Engineer: The target is a type II toxin-antitoxin system RelE/ParE family toxin from Chloroflexota: MKRTLYFSPIATTALRLLDRRIVRQIWAVIETLRDDPDLLEYRANSLDPSVYGITVAGDVTIWFEILDEQHAIRILDIEE

The starting nanobody, numbered sequentially along its chain, is: EVQLVESGGGLVQAGGSLRLSCVASGITVDDEFLAWYRQPPGNERDWVATIFDDDLKYADSVKGRFTVSRDNAKNTLYLQMNSLEPEDTATYYCWDLFNNIWGQGTLVTVSS

The two are predicted to dock like this:
């Protein structure tokens, strides 16, 4: 069963400012996270180990939480 | 203020067709990342399709049966649903990624 997807306002604002080609790549990764995060290699954030990061297109990082009790993914920020 | 309003849902027999509309205000549909989602009774919202620029993507379960399009003059996003199956029964929502705004939904019921 696919996970519920939540976006922070910071993440949606960041997506608006990115190159459209990069947005498409980010969306594909996010949909994979919804399906099964274990299909991807992600790393813990050094300042908050409950937050995970995946780098896309070489230098854009998706920061997210995996919310197992809610069966959800929360996208917190997208950073270049 | 951004608003999305869905319409066109209803009761249809299996094998039939429906066209859903999502009328937008406060944005230009041609400039946005827009999606259709559906929520079957008692389940989570599932992704159906996206349109962003000329890139169209579909969930595997609807490929070949559903088509997304838009009419810029009416500022409206469409979902053409053909060969409907009972498993397509759901409330259908349009969604704007960049503003994180959902419409109110329109109910589609497909009967055997």
């Amino acid at each position: 069963m696919k996970r519920t997807l939540y976006f922070s306002p910071i993440a949606t604002t960041a997506l608006r400012l990115l190159d459209r080609r990069i947005v498409r790549q980010i969306w594909a990764v996010i949909e994979t996270l919804r399906d099964d995060p274990d299909l991807l290699e992600y790393r813990a954030n050094s300042l908050d180990p409950s937050v995970y990061g995946i780098t896309v297109a070489g230098d854009v990082t998706i920061w997210f939480e995996i919310l197992d009790e809610q069966h959800a993914i929360r996208i917190l920020d997208i950073e270049e | 203020e951004v608003q999305l309003v869905e319409s066109g849902g209803g009761l249809v027999q299996a094998g039939g067709s429906l066209r859903l509309s999502c009328v937008a205000s406060g944005i230009t549909v041609d400039d946005e990342f827009l999606a259709w989602y559906r929520q079957p009774p008692g389940n989570e919202r599932d992704w159906v399709a996206t349109i962003f620029d000329d890139d169209l993507k579909y969930a595997d379960s609807v490929k070949g049966r559903f088509t997304v399009s838009r009419d810029n003059a009416k500022n409206t996003l469409y979902l053409q649903m053909n060969s409907l199956e009972p498993e397509d029964t759901a409330t259908y929502y349009c969604w704007d990624l960049f503003n994180n705004i959902w419409g109110q939904g329109t109910l589609v019921t497909v009967s055997s």

Analyst: All structures and changes in binding here are computed, and none is confirmed by measurement.

Engineer: Should I expect Phe52→Tyr, in the nanobody's CDR2, to boost binding over the starting design, our reference?

Analyst: No, expect a large predicted decline. Phe52 rests against the target's Arg20, Val23 and Arg24, whereas the variant has no reliable placement on the target. Tyrosine adds only a hydroxyl, so this spot may lack room or a hydrogen-bond partner for it.

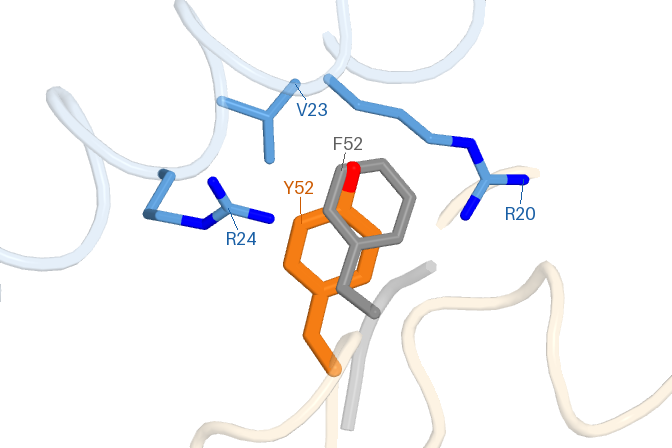
Phe52→Tyr beside the target's Arg20, Val23 and Arg24, with the old side chain gray, the new one orange and target residues blue. Here and below, any dashes link polar atoms that lie close in one sampled model; the discussion ignores those that don't recur across predictions.

Engineer: Does Asp53→Asn, next door, lose or gain affinity relative to the reference?

Analyst: It is predicted to lose a great deal. Asp53 lies against the target's Arg20 and forms salt bridges with it and Arg24. Asparagine keeps the size but drops the charge, and the complex becomes uncertain, suggesting that the negative charge matters here.

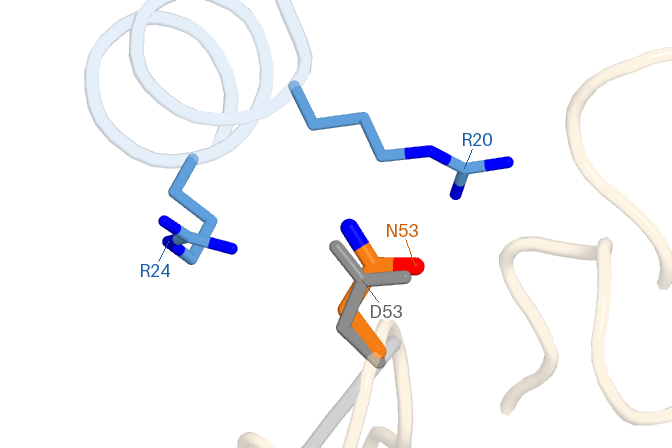
Asp53→Asn laid onto the earlier design's pose, with the target's Arg20 and Arg24.

Engineer: If Phe98→Asn in CDR3 were the only difference, would binding remain the same?

Analyst: No, modelled binding falls sharply. Phe98 covers the target's Leu15, Arg16 and Val23, and no dependable binding mode emerges with asparagine. A small polar amide is probably a poor cover for that largely hydrophobic patch.

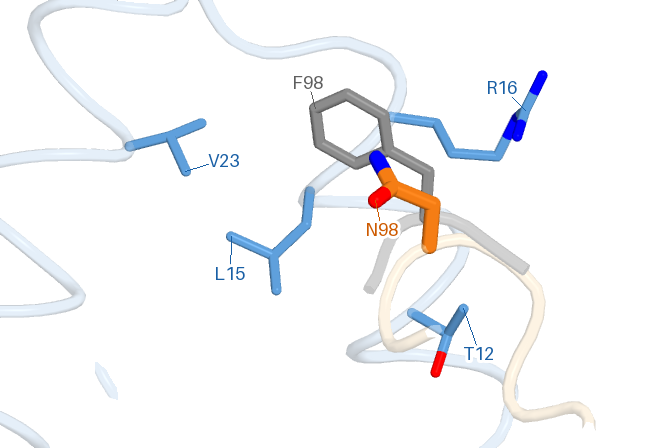
Phe98→Asn with the target's Thr12, Leu15, Arg16 and Val23.

Engineer: Should I expect a boost from Phe98→Asp?

Analyst: No, a steep decline is predicted. Aspartate could in principle pair with the target's Arg16, but the variant finds no convincing fit. Giving up the ring and placing a charge beside the target's Leu15 and Val23 likely costs more than that attraction offers.

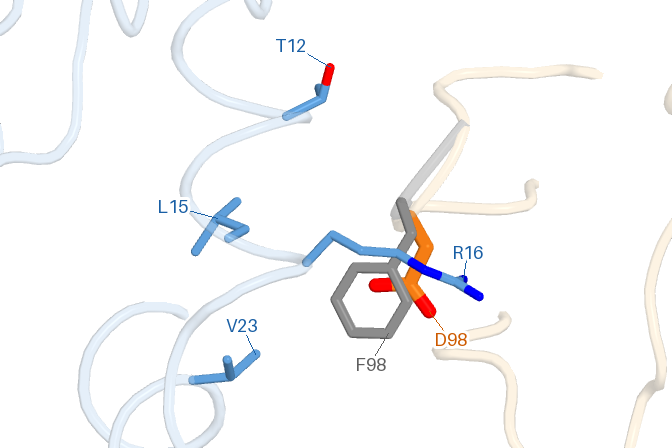
Phe98→Asp overlaid on the earlier pose, with the target's Thr12, Leu15, Arg16 and Val23.

Engineer: Does Phe52→Arg lose or gain affinity?

Analyst: It loses heavily in the prediction, and its placement is unresolved. The replacement trades a flat, nonpolar ring for a positive charge near the target's Arg20 and Arg24, so lost packing and repulsion may both contribute.

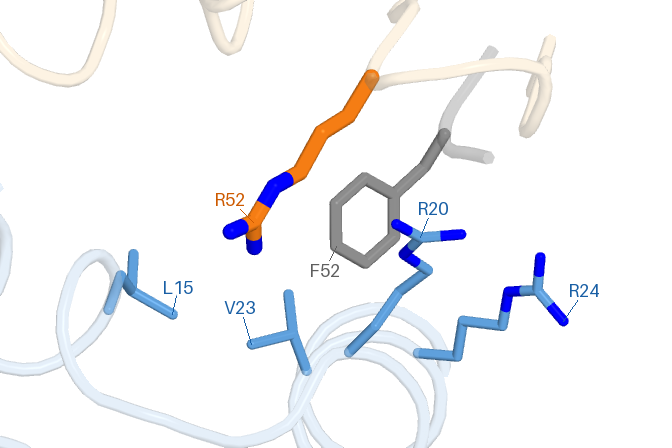
Phe52→Arg with the target's Leu15, Arg20, Val23 and Arg24.

Engineer: With Trp95→Asp in CDR3, would binding remain the same?

Analyst: No, it is expected to decrease. Trp95 sits against the target's Phe7 and Trp27, and without it the docking is unclear. A short, charged side chain presumably cannot replace the broad indole surface between those aromatic rings.

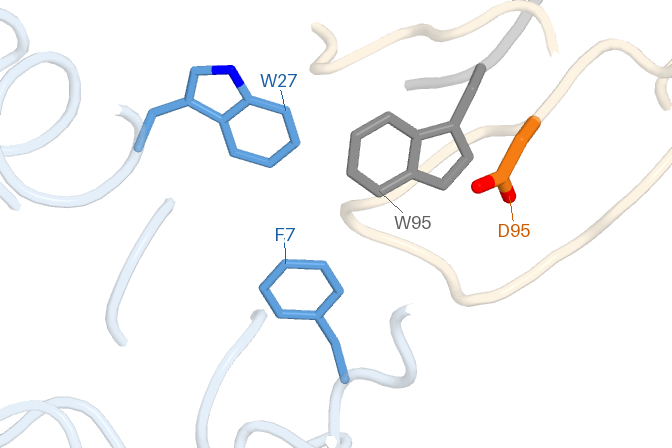
Trp95→Asp with the target's Phe7 and Trp27.

Engineer: Should I expect Phe52→Ile to boost binding?

Analyst: No, expect a large computed decline. Isoleucine is hydrophobic too, yet it yields no trustworthy complex. Its branched shape may be unable to lie along the target's Arg20, Val23 and Arg24 as the flat ring does.

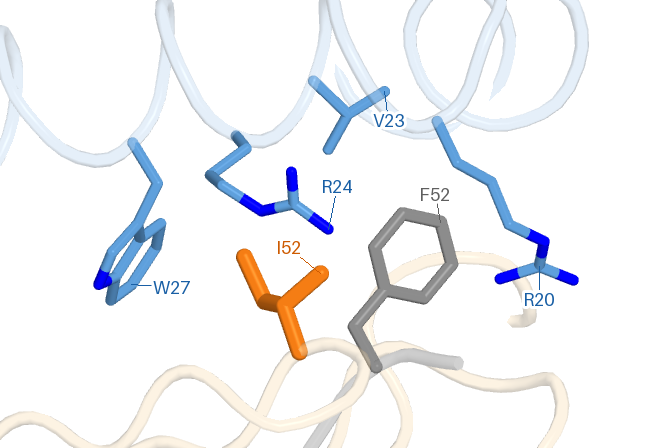
Phe52→Ile with the target's Arg20, Val23, Arg24 and Trp27.

Engineer: Does Trp95→Asp + Asn100→Tyr, both in CDR3, lose or gain affinity?

Analyst: The pair is predicted to lose a lot. In the reference, Trp95 meets the target's Phe7 and Trp27 while Asn100 touches its Thr12; the variant has no settled position. The drop exceeds that of Trp95→Asp alone, hinting that the bulky tyrosine adds a penalty in this combination.

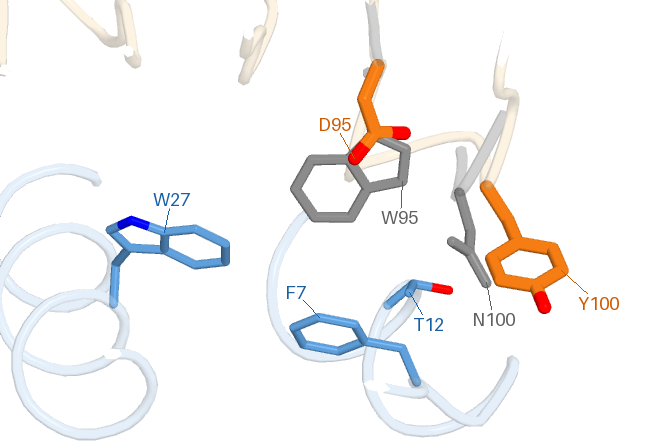
Trp95→Asp + Asn100→Tyr laid onto the earlier pose, with the target's Phe7, Thr12 and Trp27.

Engineer: If Phe33→Arg in CDR1 were the only difference, would binding hold steady?

Analyst: No, predicted binding drops substantially. Phe33 leans on the target's Trp27. Arginine can stack on tryptophan, but no credible arrangement appears here, perhaps because it exchanges a rigid ring for a flexible positive group near the target's Arg24.

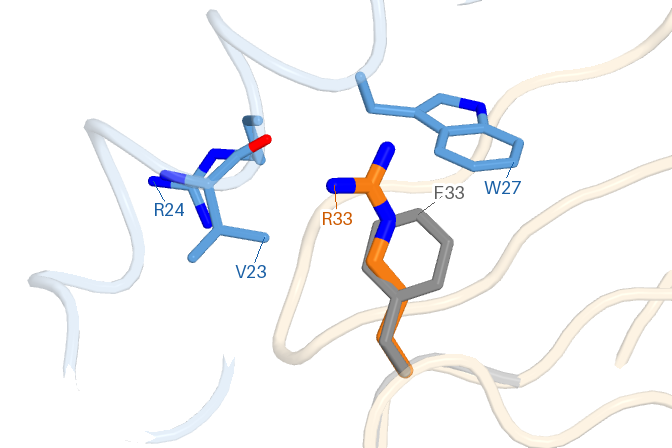
Phe33→Arg overlaid on the earlier pose, with the target's Val23, Arg24 and Trp27.

Engineer: Is a boost likely from Phe98→Leu?

Analyst: No, a decline is predicted, though milder than with asparagine or aspartate. The docking is again uncertain. Leucine's nonpolar character should suit the target's Leu15 and Val23, but it probably covers less of the patch than phenylalanine.

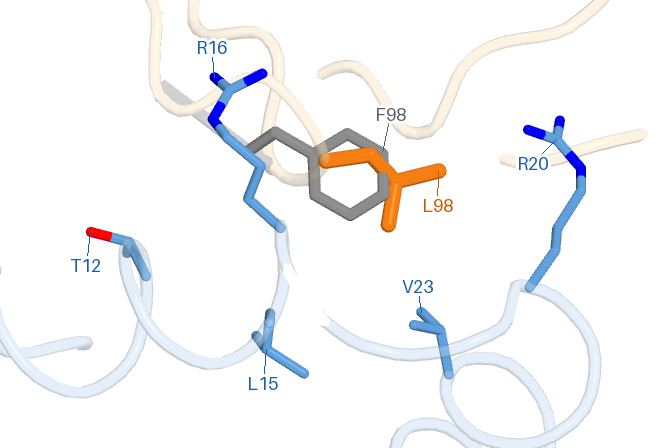
Phe98→Leu with the target's Thr12, Leu15, Arg16, Arg20 and Val23.

Engineer: Does Thr50→Met in CDR2 lose or gain affinity?

Analyst: It gains predicted affinity and becomes the reference. Both side chains touch the target's Trp27, but the longer, flexible methionine may fit the indole better. The nanobody's framework also joins in: Tyr37 hydrogen-bonds to the target's Glu31, Asp46 meets its Lys2, and Trp47 meets its Trp27. Meanwhile, the nanobody's Leu97 loses its hold on Trp27. The benefit may therefore come partly from a shift across the interface.

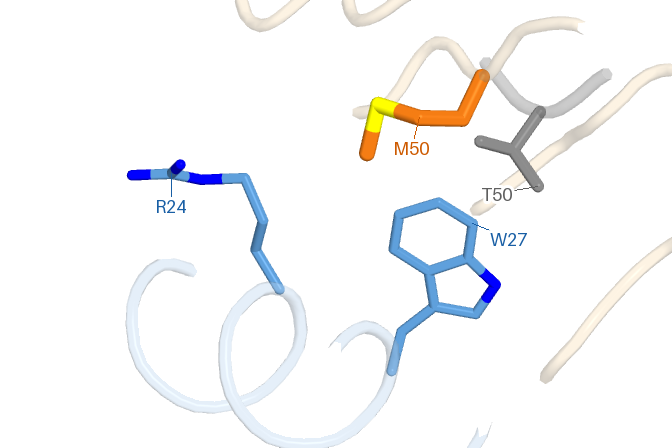
Thr50→Met with the target's Arg24 and Trp27.

Engineer: With Asp31→Gly in CDR1 added to that reference, would binding remain the same?

Analyst: Yes, it is predicted to stay about the same, so we keep Asp31. The aspartate only grazes the target's Arg20, and glycine makes a backbone hydrogen bond to that residue. Such a bond needs no side chain, which may explain the tolerance.

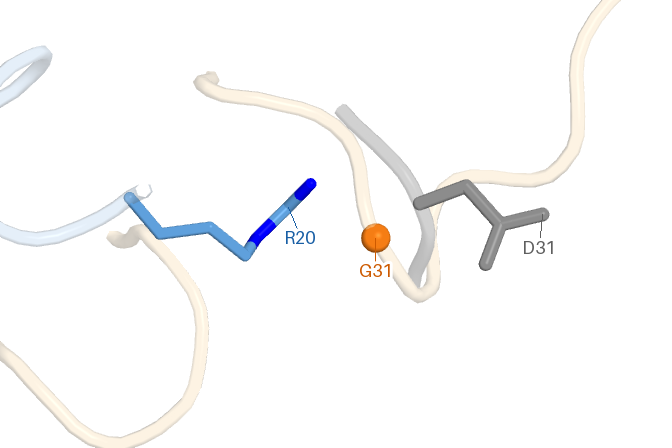
Asp31→Gly with the target's Arg20.

Engineer: Should I expect Phe33→Tyr + Phe98→Tyr to boost binding?

Analyst: No, expect a marked fall in modelled binding. Phe33 contacts the target's Trp27, and Phe98 its Leu15, Arg16 and Val23; with both tyrosines, the complex is poorly defined. Burying a hydroxyl could be costly at either site, but this trial cannot separate them.

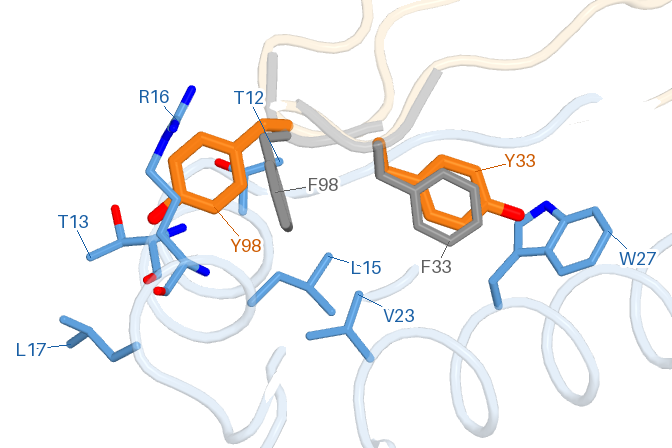
Phe33→Tyr + Phe98→Tyr laid onto the earlier pose, with target residues including Leu15, Arg16, Val23 and Trp27.

Engineer: Does Phe52→Val lose or gain affinity?

Analyst: The prediction is a large loss, with no clear binding mode. Phe52 now rests on the target's Arg20 and Val23, and valine has much less reach. Taken with tyrosine, arginine and isoleucine, this suggests the site favors both the shape and the nonpolar edge of phenylalanine.

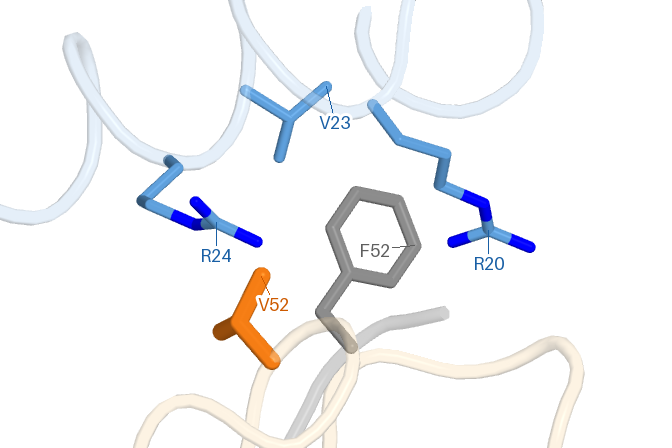
Phe52→Val with the target's Arg20, Val23 and Arg24.

Engineer: If Phe98→Thr were the only difference, would binding remain the same?

Analyst: No, it is computed to decrease greatly. The ring's contacts with the target's Leu15, Arg16 and Val23 give way to an uncertain fit. Threonine is small and partly polar, consistent with the idea that this patch needs broad hydrophobic cover.

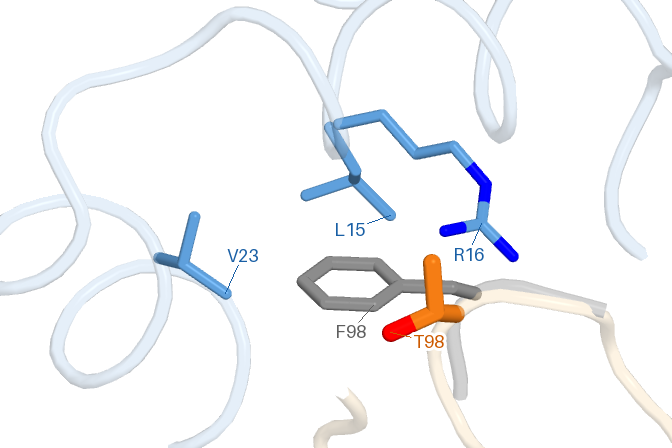
Phe98→Thr overlaid on the earlier pose, with the target's Leu15, Arg16 and Val23.

Engineer: Should I expect a boost from Thr28→Asp + Leu56→Ile, in CDR1 and CDR2 respectively?

Analyst: Yes, a boost is predicted, and both replacements enter the reference. Neither position steadily touches the target before or after, so direct contacts do not explain it, and neither replacement can be credited alone.

Elsewhere, the nanobody's Phe33 gains contact with the target's Arg24, while Glu44 and Asn100 hydrogen-bond to the target backbone at Met1 and Leu5, respectively. The nanobody's Arg45 loses a backbone hydrogen bond to the target's Arg34, Asp46 leaves the target's Lys2, and Trp95 leaves its Phe7.

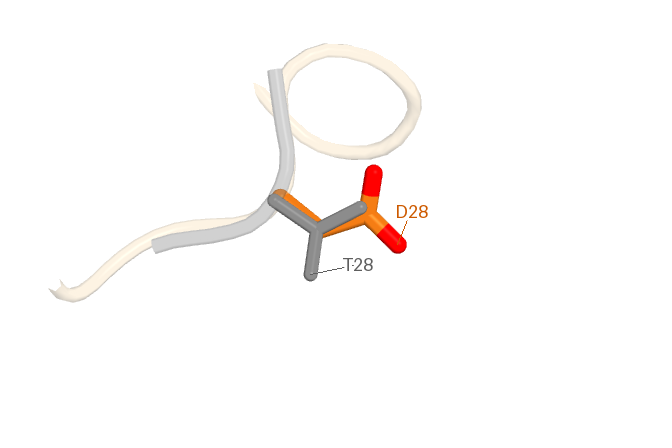
Thr28→Asp, with no target residue close enough to be drawn.

Engineer: Does Asn100→Phe lose or gain affinity relative to this reference?

Analyst: It loses much of its predicted affinity. Asn100 now hydrogen-bonds to the backbone of the target's Leu5 and rests on its Phe7, while the variant cannot be placed reliably. Phenylalanine lacks the polar amide, and the earlier pair containing tyrosine also suggests that a ring may be too bulky here.

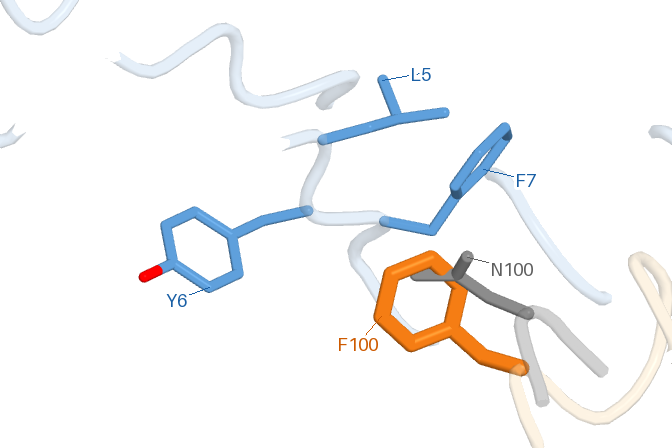
Asn100→Phe with the target's Leu5, Tyr6 and Phe7.

Engineer: If Leu97→Phe in CDR3 were the only difference, would binding remain the same?

Analyst: No, it is predicted to increase greatly, and the replacement is kept. Leu97 only brushes the target's Phe7, Leu15, Val23 and Trp27. Phenylalanine packs against all of them and reaches Ile30, while the nanobody's Trp95 gains contact with the target's Leu5. The larger ring appears to fill a hydrophobic hollow that leucine leaves partly empty.

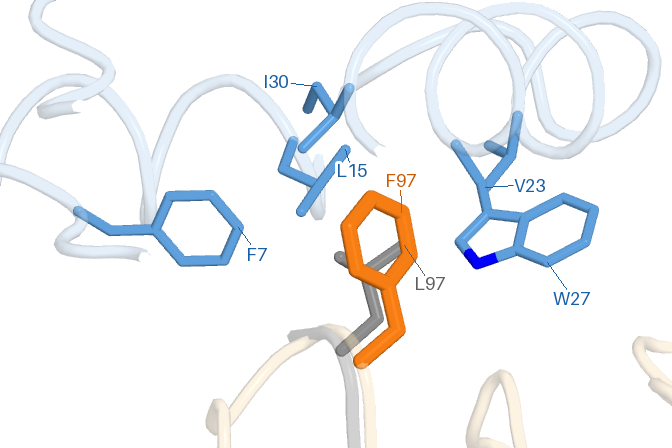
Leu97→Phe with the target's Phe7, Leu15, Val23, Trp27 and Ile30.

Engineer: Which design comes out best overall?

Analyst: The one carrying Thr28→Asp + Thr50→Met + Leu56→Ile + Leu97→Phe. It has a confidently modelled interface and is predicted to bind far better than the start.

Its sequence is: EVQLVESGGGLVQAGGSLRLSCVASGIDVDDEFLAWYRQPPGNERDWVAMIFDDDIKYADSVKGRFTVSRDNAKNTLYLQMNSLEPEDTATYYCWDFFNNIWGQGTLVTVSS

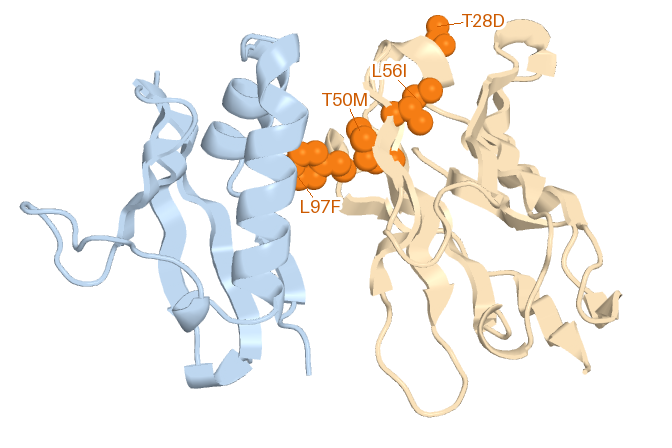
The whole final complex, with the target pale blue, the nanobody pale orange and side chains that differ from the start as orange spheres.

Engineer: What does this target want from a binder?

Analyst: The predictions favor large nonpolar side chains over the target's hydrophobic face. On the nanobody, Phe97 fills the space among the target's Phe7, Leu15, Val23, Trp27 and Ile30, and Phe98 covers its Leu15, Arg16 and Val23. The nanobody's Phe33, Met50 and Trp95 gather around the target's Trp27, while Phe52 lies on its Arg20 and Val23.

Around that core, they favor a negative charge at nanobody position 53, facing the target's Arg20, and a compact polar residue at 100, by the backbone of the target's Leu5. The nanobody's Glu32 and Asp55 also pair with the target's Arg16 and Arg24, though no trial tests them. Position 31 tolerates glycine.

The predictions argue against smaller or polar side chains at nanobody positions 52, 95 and 98, arginine at 33 or 52, a neutral amide at 53, and a bulky ring at 100. Even tyrosine is disfavored at 52, and at 33 and 98 together, so the particular shape and polarity of each ring seem to matter.